The target is a 6-pyruvoyl tetrahydropterin synthase/QueD family protein.

Target sequence: MKKYIEVKLDIEGLHHWPDCNLPHVDYLAHLHRHTFVINCRAEVSHGDRDIEFIDFKHKIKQYVAKTWYDPAYGCCNFGAMSCEMIAEDLFNYFGLCRCSVSEDGEFFGIIEA

Starting nanobody, numbered sequentially along the chain: QVQLQESGGGLEQAGDSLRLSCAASGLTSNNYAIGWFRQAPGKEREFVAYIRWSLGSTYYTNSVKGRFTISRDNAKNTVYLQMNSLKPEDTAVYYCARLGLGLPPDEAEEYDYWGQGTQVTVSS

A model of the two together, with the target as the first chain:
């Protein structure tokens, strides 16, 4: 039986699409704000890791802040990264089996092993 | 019992290349990663590179990006660190270590098994 833990983070952040060439949505080329919903799933080898569960979420929060928090804006700044790019970064760094990143719970970038 | 053994260290000149090996035994699953750390005299161990065993994805500290390449050979249960364009500041004892998934790869305290180390010395 394979066992997994999954944590969810809601992160306020900015991003933009600098290569946007659609004139009716040209504001997408500039920074704009979303709630980023991030789900991180890891395979675990033990069923008695409740403390690891809380620690897992804490370590993800620390990495996200270290990597993307921008004091000038008071939130994370993901720059030109898409949801799937953010998900792939977390997937590789933490050795996850699945990571999803959503803008406002409506659009999802997903990386799965 | 998990055991890790480094080899391939030696004395090199600046600009030369060297390949380190980390032979692993006693591993019971593919749900791990192998990292390389180094420790210069009088300094703390610092993270160098990490490879996820099953997927082969990698992560590097900034000072070695473009110069060092981590890779694996599944058949030999061995991880390699190819070190090109060596600099005197690369002089250290190099350790390989095993990390469970879901843990930050650049935090040495998260690694559960360590090799004994191999010395790399780079002269100018």
């Amino acid at each position: 039986m394979k066992k997994y833990i999954e944590v969810k983070l809601d992160i306020e952040g900015l991003h933009h699409w600098p290569d946007c060439n659609l004139p009716h949505v040209d504001y997408l080329a500039h920074l704009h704000r979303h709630t980023f919903v991030i789900n991180c799933r890891a395979e675990v080898s033990h069923g008695d890791r409740d403390i690891e569960f809380i620690d897992f979420k804490h370590k993800i929060k620390q990495y996200v802040a270290k990597t993307w928090y921008d004091p000038a804006y008071g939130c994370c700044n993901f720059g030109a990264m898409s949801c799937e790019m953010i998900a792939e970064d977390l997937f590789n760094y933490f050795g996850l089996c699945r990571c999803s990143v959503s803008e406002d719970g409506e659009f999802f970038g997903i990386i799965e092993a | 019992q998990v055991q890790l053994q480094e080899s391939g260290g030696g004395l090199e000149q600046a600009g030369d290349s060297l390949r380190l090996s980390c032979a692993a035994s006693g591993l019971t699953s593919n749900n791990y990663a192998i990292g390389w750390f180094r420790q210069a005299p009088g300094k703390e161990r610092e993270f160098v590179a990490y490879i996820r065993w099953s997927l082969g994805s990698t992560y590097y500290t900034n000072s070695v990006k473009g110069r060092f390449t981590i890779s694996r050979d599944n058949a030999k249960n061995t991880v390699y660190l190819q070190m090109n364009s060596l600099k005197p500041e690369d002089t250290a004892v190099y350790y390989c270590a095993r990390l469970g998934l879901g843990l930050p790869p650049d935090e040495a305290e998260e690694y559960d098994y360590w090799g004994q180390g191999t010395q790399v010395t780079v002269s100018s």

All structures and outcomes below come from computation, and none has been measured experimentally.

## Round 1: positions 55 and 102

The binder receives two substitutions, leucine 55 to isoleucine and glycine 102 to glutamate. Leu55 rests against target Phe91 and Ala113, while Gly102 shares a backbone hydrogen bond with target Phe94. For this variant, predicted association is disfavored relative to the running best, here the starting design. No reliable binding geometry emerges to show which substitution is responsible, and neither is kept.

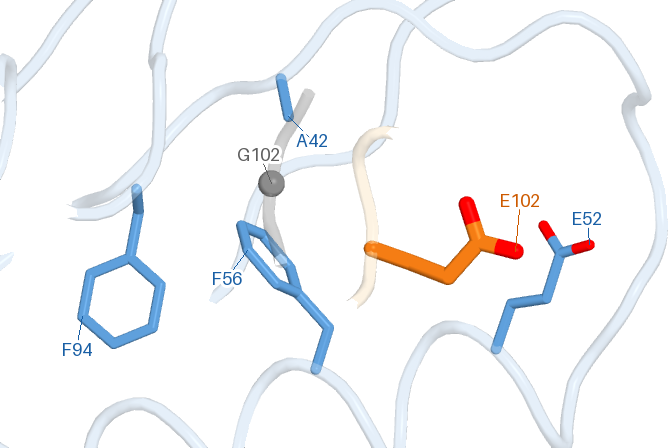
Glycine 102 to glutamate, with the old residue gray, the new one orange, and target Ala42, Glu52, Phe56 and Phe94 blue. In every panel, a dashed line is a polar contact in that particular model; the text follows the consensus of the predictions, so the two can differ.

## Round 2: positions 103, 105 and 106

The binder's CDR3 loop changes leucine 103 to phenylalanine, proline 105 to leucine and aspartate 106 to glutamate. Leu103 grazes target Tyr93 and Phe94. Pro105 and Asp106 lie against that tyrosine, and Asp106 also hydrogen-bonds to it and forms a salt bridge with target Lys66. Modelled engagement wanes, and the variant is dropped. Its placement is uncertain, but losing proline's rigidity or lengthening the acid could disturb the fit around Tyr93.

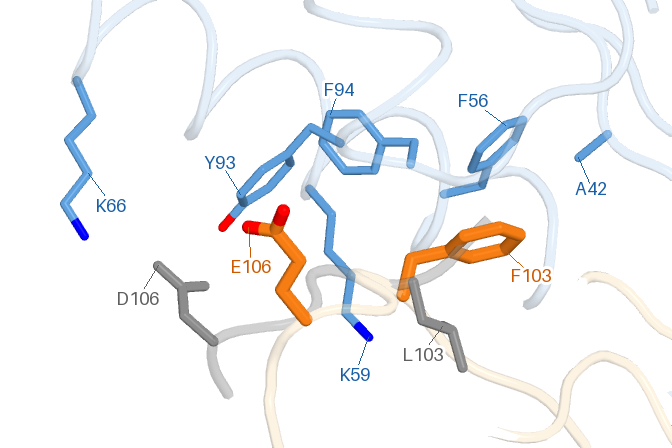
Leucine 103 to phenylalanine and aspartate 106 to glutamate, near target Lys59, Lys66, Tyr93 and Phe94.

## Round 3: position 102

The substitution is glycine 102 to tyrosine, where the binder has only a backbone hydrogen bond to target Phe94. Introducing it greatly raises predicted affinity, and the variant becomes the running best.

Tyr102 packs against target Ala42, Phe56, Gly95 and Leu96 and hydrogen-bonds to the backbone of Glu43. Elsewhere, binder Tyr50 gains contact with target Tyr93 and binder Leu55 with target Cys97, while binder Arg52 loses its bond to the backbone of target Leu96. The ring probably fills a largely nonpolar space that glycine leaves empty.

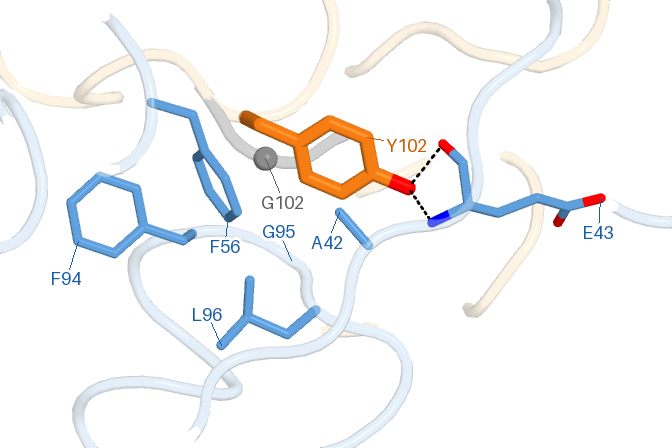
Glycine 102 to tyrosine, among target Ala42, Glu43, Phe56, Gly95 and Leu96.

## Round 4: positions 105 and 110

Proline 105 to isoleucine is paired with glutamate 110 to lysine. Binder Pro105 sits on target Tyr93, and binder Glu110 forms a salt bridge with target Lys59. The result is a large loss of predicted affinity, so both are discarded. The new contacts are unresolved, although placing a positive charge beside Lys59 plausibly turns attraction into repulsion.

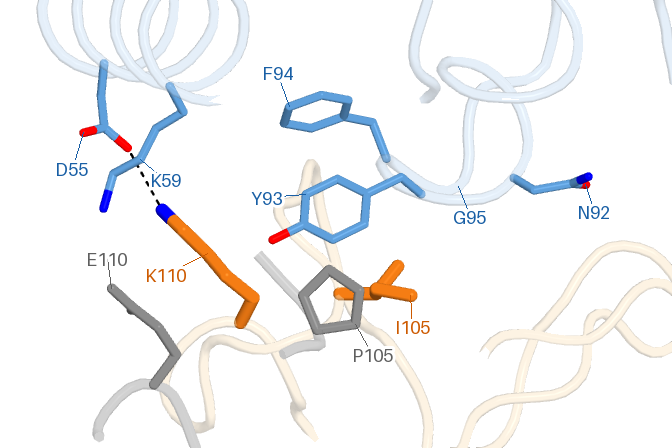
Proline 105 to isoleucine and glutamate 110 to lysine, near target Asp55, Lys59 and Tyr93.

## Round 5: position 52

Arginine 52 to tryptophan replaces a binder residue that touches target Gly95 and hydrogen-bonds to its backbone. Computed association is strongly disfavored relative to the running best, and Arg52 stays. The variant has no dependable placement; a broad, rigid ring may fit poorly so near the target's backbone.

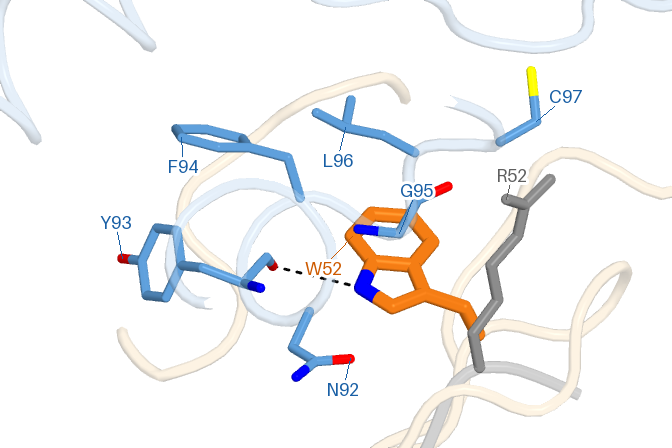
Arginine 52 to tryptophan, beside target Asn92 through Cys97.

## Round 6: positions 57, 59 and 104

This round combines serine 57 to methionine, tyrosine 59 to threonine and proline 104 to leucine. Binder Ser57 only skims the target. Binder Tyr59 hydrogen-bonds to target Tyr63 and lies against Asn92 and Tyr93, while binder Pro104 meets target Lys59 and Tyr93. Predicted engagement falls sharply, and none is retained. Without a trustworthy structure, disrupted packing around Tyr93 is only a possible cause.

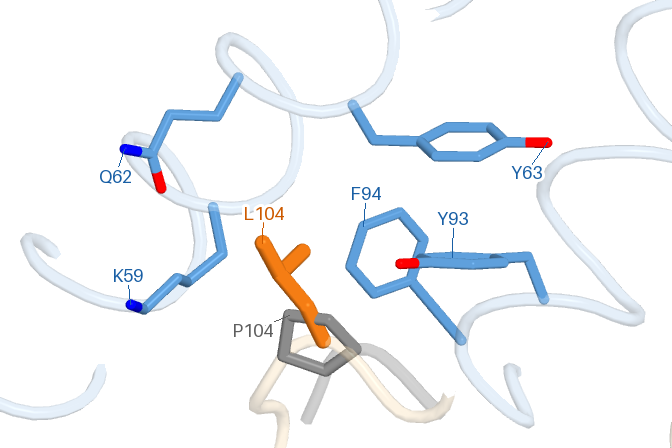
Proline 104 to leucine, near target Lys59, Tyr63 and Tyr93.

## Round 7: positions 59 and 110

Tyrosine 59 to alanine removes the ring that meets target Tyr63, Asn92 and Tyr93, and glutamate 110 to tyrosine replaces the partner of target Lys59. Introducing the pair greatly lowers expected affinity, so the running best stands.

Ala59 makes no lasting contact, and Tyr110 leans on Lys59 without a salt bridge. Binder Tyr50 also loses its backbone bonds to target Asn92 and Tyr93, which binder Arg52 takes up. This rearrangement apparently cannot make up for the lost interactions.

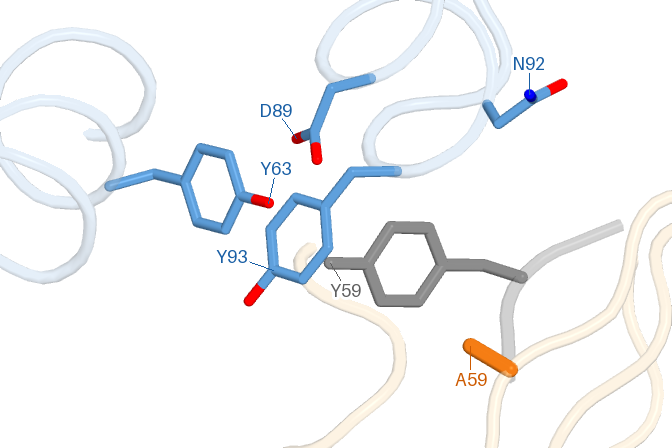
Tyrosine 59 to alanine, facing target Tyr63, Asn92 and Tyr93.

## Round 8: positions 103 and 105

Leucine 103 to valine and proline 105 to glutamine alter binder residues that now rest on target Lys59 and Tyr93, respectively. A large predicted loss of affinity follows, and both are set aside. No clear binding mode explains it, though every variant lacking Pro105 has fared worse, suggesting that proline helps shape the loop.

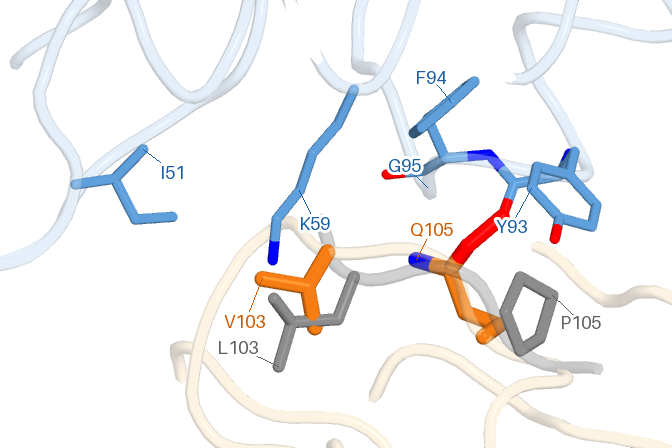
Leucine 103 to valine and proline 105 to glutamine, near target Lys59, Tyr93 and Phe94.

## Round 9: positions 59 and 102

The binder changes tyrosine 59 to leucine and tyrosine 102 to isoleucine. The first ring contacts target Tyr63, Asn92 and Tyr93, and the second occupies the site around target Phe56. Modelled association is heavily disfavored relative to the running best, which is retained. The geometry is uncertain, but neither new side chain can hydrogen-bond, so nonpolar bulk alone may be insufficient at one or both sites.

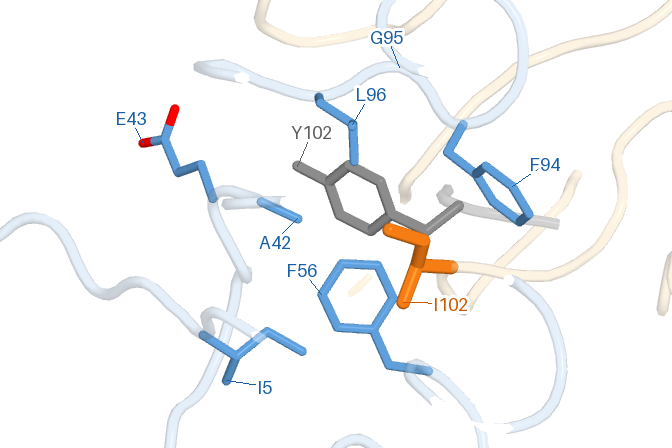
Tyrosine 102 to isoleucine, among target Ala42, Glu43, Phe56 and Leu96.

## Round 10: positions 55 and 99

Leucine 55 to isoleucine is combined with leucine 99 to lysine. Binder Leu55 touches target Cys97 and Ala113, whereas binder Leu99 has no stable target contact. Predicted engagement persists essentially unchanged, and the pair is not adopted. Ile55 keeps the Ala113 contact, and Lys99 finds no steady partner. This tolerance suggests that Glu102 is the likelier cause of the decline in round 1.

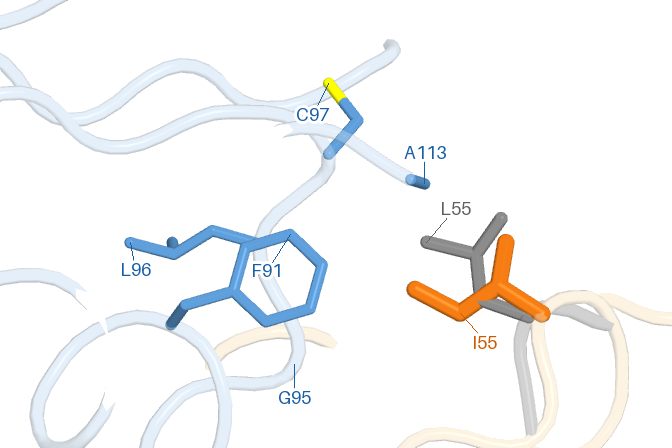
Leucine 55 to isoleucine, beside target Phe91, Cys97 and Ala113.

## Round 11: positions 52 and 57

The substitutions are arginine 52 to glutamate and serine 57 to glutamine. Binder Arg52 bonds to the backbone of target Gly95, and binder Ser57 brushes target Phe91, Asn92, Gly95 and Leu96. Introducing both raises predicted affinity, giving a new running best.

Glu52 still touches Gly95 but lacks the hydrogen bond. Gln57 settles against Phe91, Asn92 and Gly95 and bonds to the Leu96 backbone. Its longer reach offers a likely explanation, although neither substitution is tested alone.

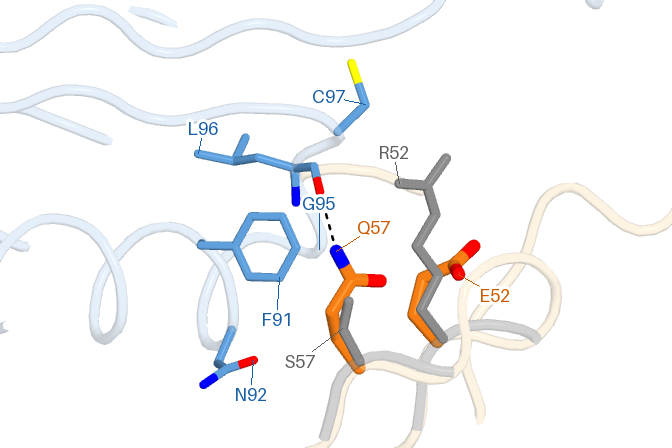
Arginine 52 to glutamate and serine 57 to glutamine, near target Phe91, Asn92, Gly95 and Leu96.

## Round 12: positions 58 and 59

Threonine 58 to serine accompanies tyrosine 59 to valine. Binder Thr58 grazes target Asn92, while binder Tyr59 spans target Tyr63, Asn92 and Tyr93. The variant shows a large loss in computed affinity and is dropped. Ser58 keeps the glancing contact, but Val59 reaches only Asn92. Losing the Tyr63 hydrogen bond and the Tyr93 packing probably accounts for the difference.

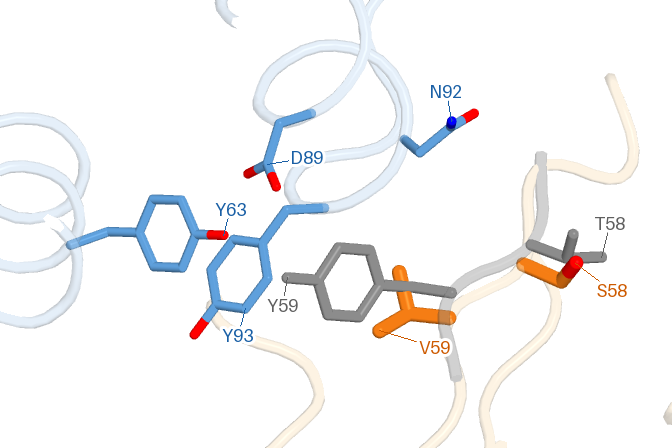
Threonine 58 to serine and tyrosine 59 to valine, facing target Tyr63, Asn92 and Tyr93.

## Round 13: positions 52, 53 and 102

The binder changes glutamate 52 to asparagine, tryptophan 53 to methionine and tyrosine 102 to asparagine. Glu52 touches target Gly95, Trp53 has no consistent target contact, and Tyr102 sits among target Ala42, Glu43, Phe56, Gly95 and Leu96. Predicted association is favored over the running best, and all three are carried forward.

Asn52 scarcely reaches Gly95, Met53 gains no steady partner, and binder Tyr50 stops packing against target Tyr93. Asn102 retains the Phe56 contact and hydrogen-bonds to the backbones of target Phe94 and Gly95. A compact amide may thus compensate for the ring through polar interactions, but its contribution cannot be separated from the other two.

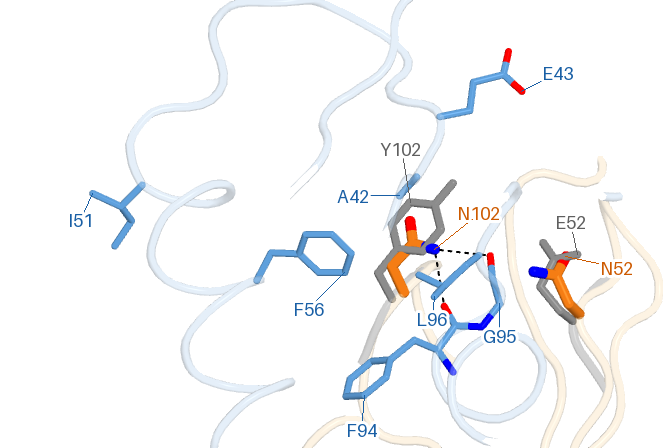
Tyrosine 102 to asparagine and glutamate 52 to asparagine, near target Phe56, Phe94 and Gly95.

## Round 14: positions 59 and 104

Tyrosine 59 to methionine and proline 104 to glutamine replace two binder residues touching target Tyr93. The first also meets target Tyr63 and Asn92, and the second target Lys59. Modelled engagement weakens greatly, and neither is kept. Both new residues contact only Tyr93. A new salt bridge between binder Glu107 and target Lys66 seems unable to offset the losses.

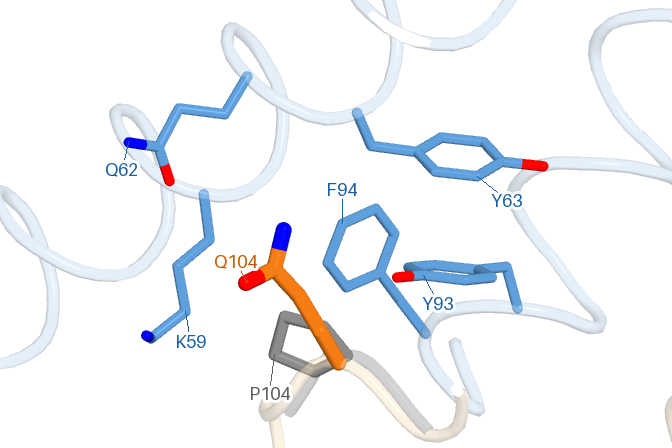
Proline 104 to glutamine, near target Lys59, Tyr63 and Tyr93.

## Round 15: positions 106 and 110

Aspartate 106 to glutamine and glutamate 110 to threonine neutralize the binder's partners for target Lys66 and Lys59, respectively. Introducing them sharply lowers predicted affinity, so both acids stay. The complex cannot be modelled reliably, but neutral side chains cannot form either salt bridge, which is a likely cause.

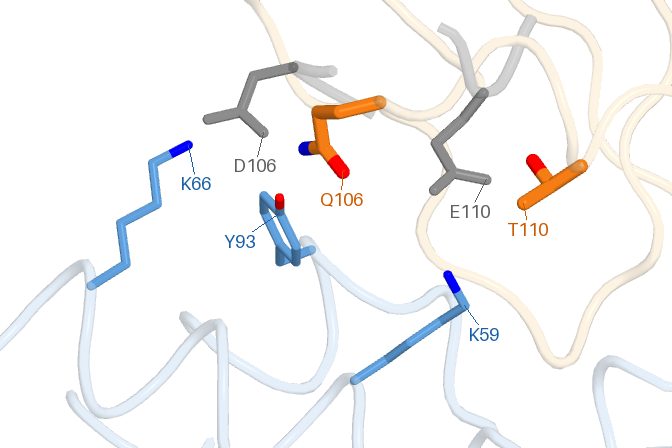
Aspartate 106 to glutamine and glutamate 110 to threonine, with target Lys59, Lys66 and Tyr93.

## Round 16: positions 59 and 106

Tyrosine 59 to asparagine is paired with aspartate 106 to leucine. Both original binder residues touch target Tyr93, and they bond to target Tyr63 and Lys66, respectively. Expected affinity suffers a large loss, leaving the running best in place. No firm placement emerges; asparagine may be too short to replace the ring, and leucine cannot pair with lysine's charge.

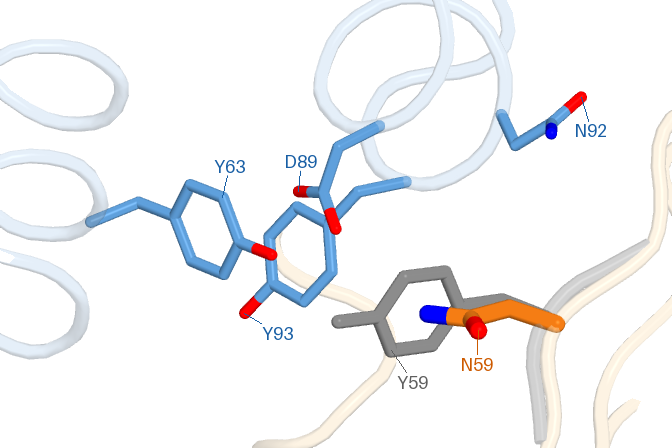
Tyrosine 59 to asparagine, overlaid on the earlier design's pose beside target Tyr63, Asn92 and Tyr93.

## Round 17: position 58

Threonine 58 to asparagine alters a binder residue in faint contact with target Asn92. Computed association is on par with the running best, and Thr58 remains. Asn58 makes the same marginal contact, suggesting that this side chain contributes little.

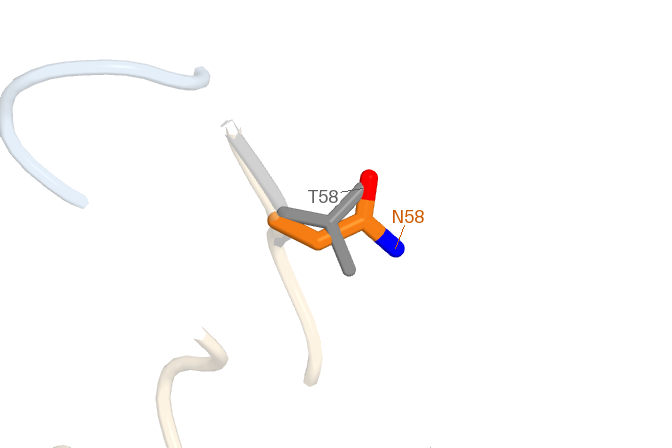
Threonine 58 to asparagine, with no target residue near enough to draw.

## Round 18: positions 50, 103 and 106

The substitutions are tyrosine 50 to glutamate, leucine 103 to isoleucine and aspartate 106 to leucine. Binder Tyr50 hydrogen-bonds to the backbones of target Asn92, Tyr93 and Gly95. Binder Leu103 rests on target Lys59, and binder Asp106 engages target Lys66 and Tyr93. Predicted engagement drops steeply, and the variant is discarded. Its geometry is unresolved, but disrupting the backbone bonds and a salt bridge together could explain the decline.

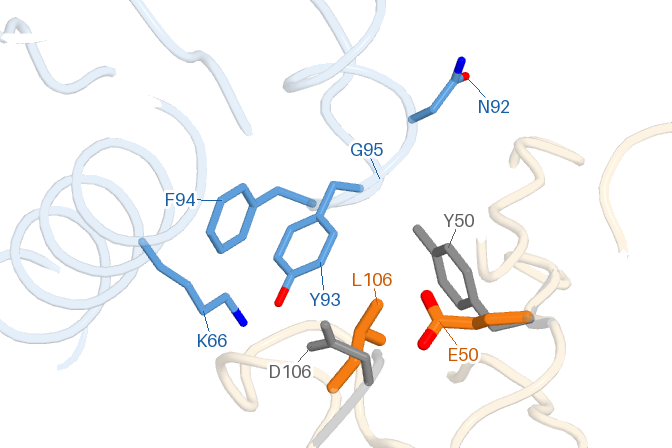
Tyrosine 50 to glutamate and aspartate 106 to leucine, overlaid on the earlier design's pose near target Lys66, Asn92, Tyr93 and Gly95.

## What the predictions favor

The best design comes from round 13 and is predicted to bind far better than the start, with a confidently modelled interface. It differs from the start by arginine 52 to asparagine, tryptophan 53 to methionine, serine 57 to glutamine and glycine 102 to asparagine.

Final sequence: QVQLQESGGGLEQAGDSLRLSCAASGLTSNNYAIGWFRQAPGKEREFVAYINMSLGQTYYTNSVKGRFTISRDNAKNTVYLQMNSLKPEDTAVYYCARLGLNLPPDEAEEYDYWGQGTQVTVSS

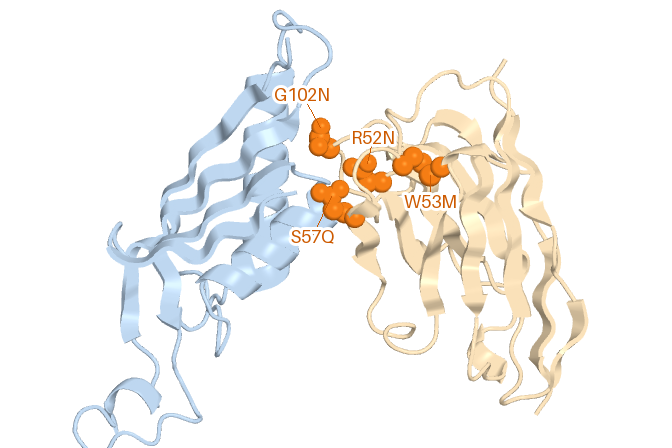
The final complex, with the target pale blue, the binder pale orange and side chains that differ from the start as orange spheres.

The predictions favor a binder that hydrogen-bonds to the target's backbone from Asn92 to Leu96, here through Tyr50, Gln57 and Asn102. Position 102 suits a neutral side chain that can both touch target Phe56 and bond to nearby backbone, as tyrosine and asparagine do. Binder Tyr59, Pro104 and Pro105 surround target Tyr93, with Tyr59 also reaching target Tyr63. Binder Asp106 and Glu110 supply negative charges for target Lys66 and Lys59, and an aliphatic residue at 55 covers target Ala113.

The predictions disfavor tryptophan at binder position 52 and probably glutamate at 102. Every variant replacing Tyr50, Tyr59, Leu103, Pro104, Pro105, Asp106 or Glu110 also fares worse, although always with several substitutions at once, so individual costs remain inferences. Positions 53, 58 and 99, which make little or no target contact, appear freer to vary.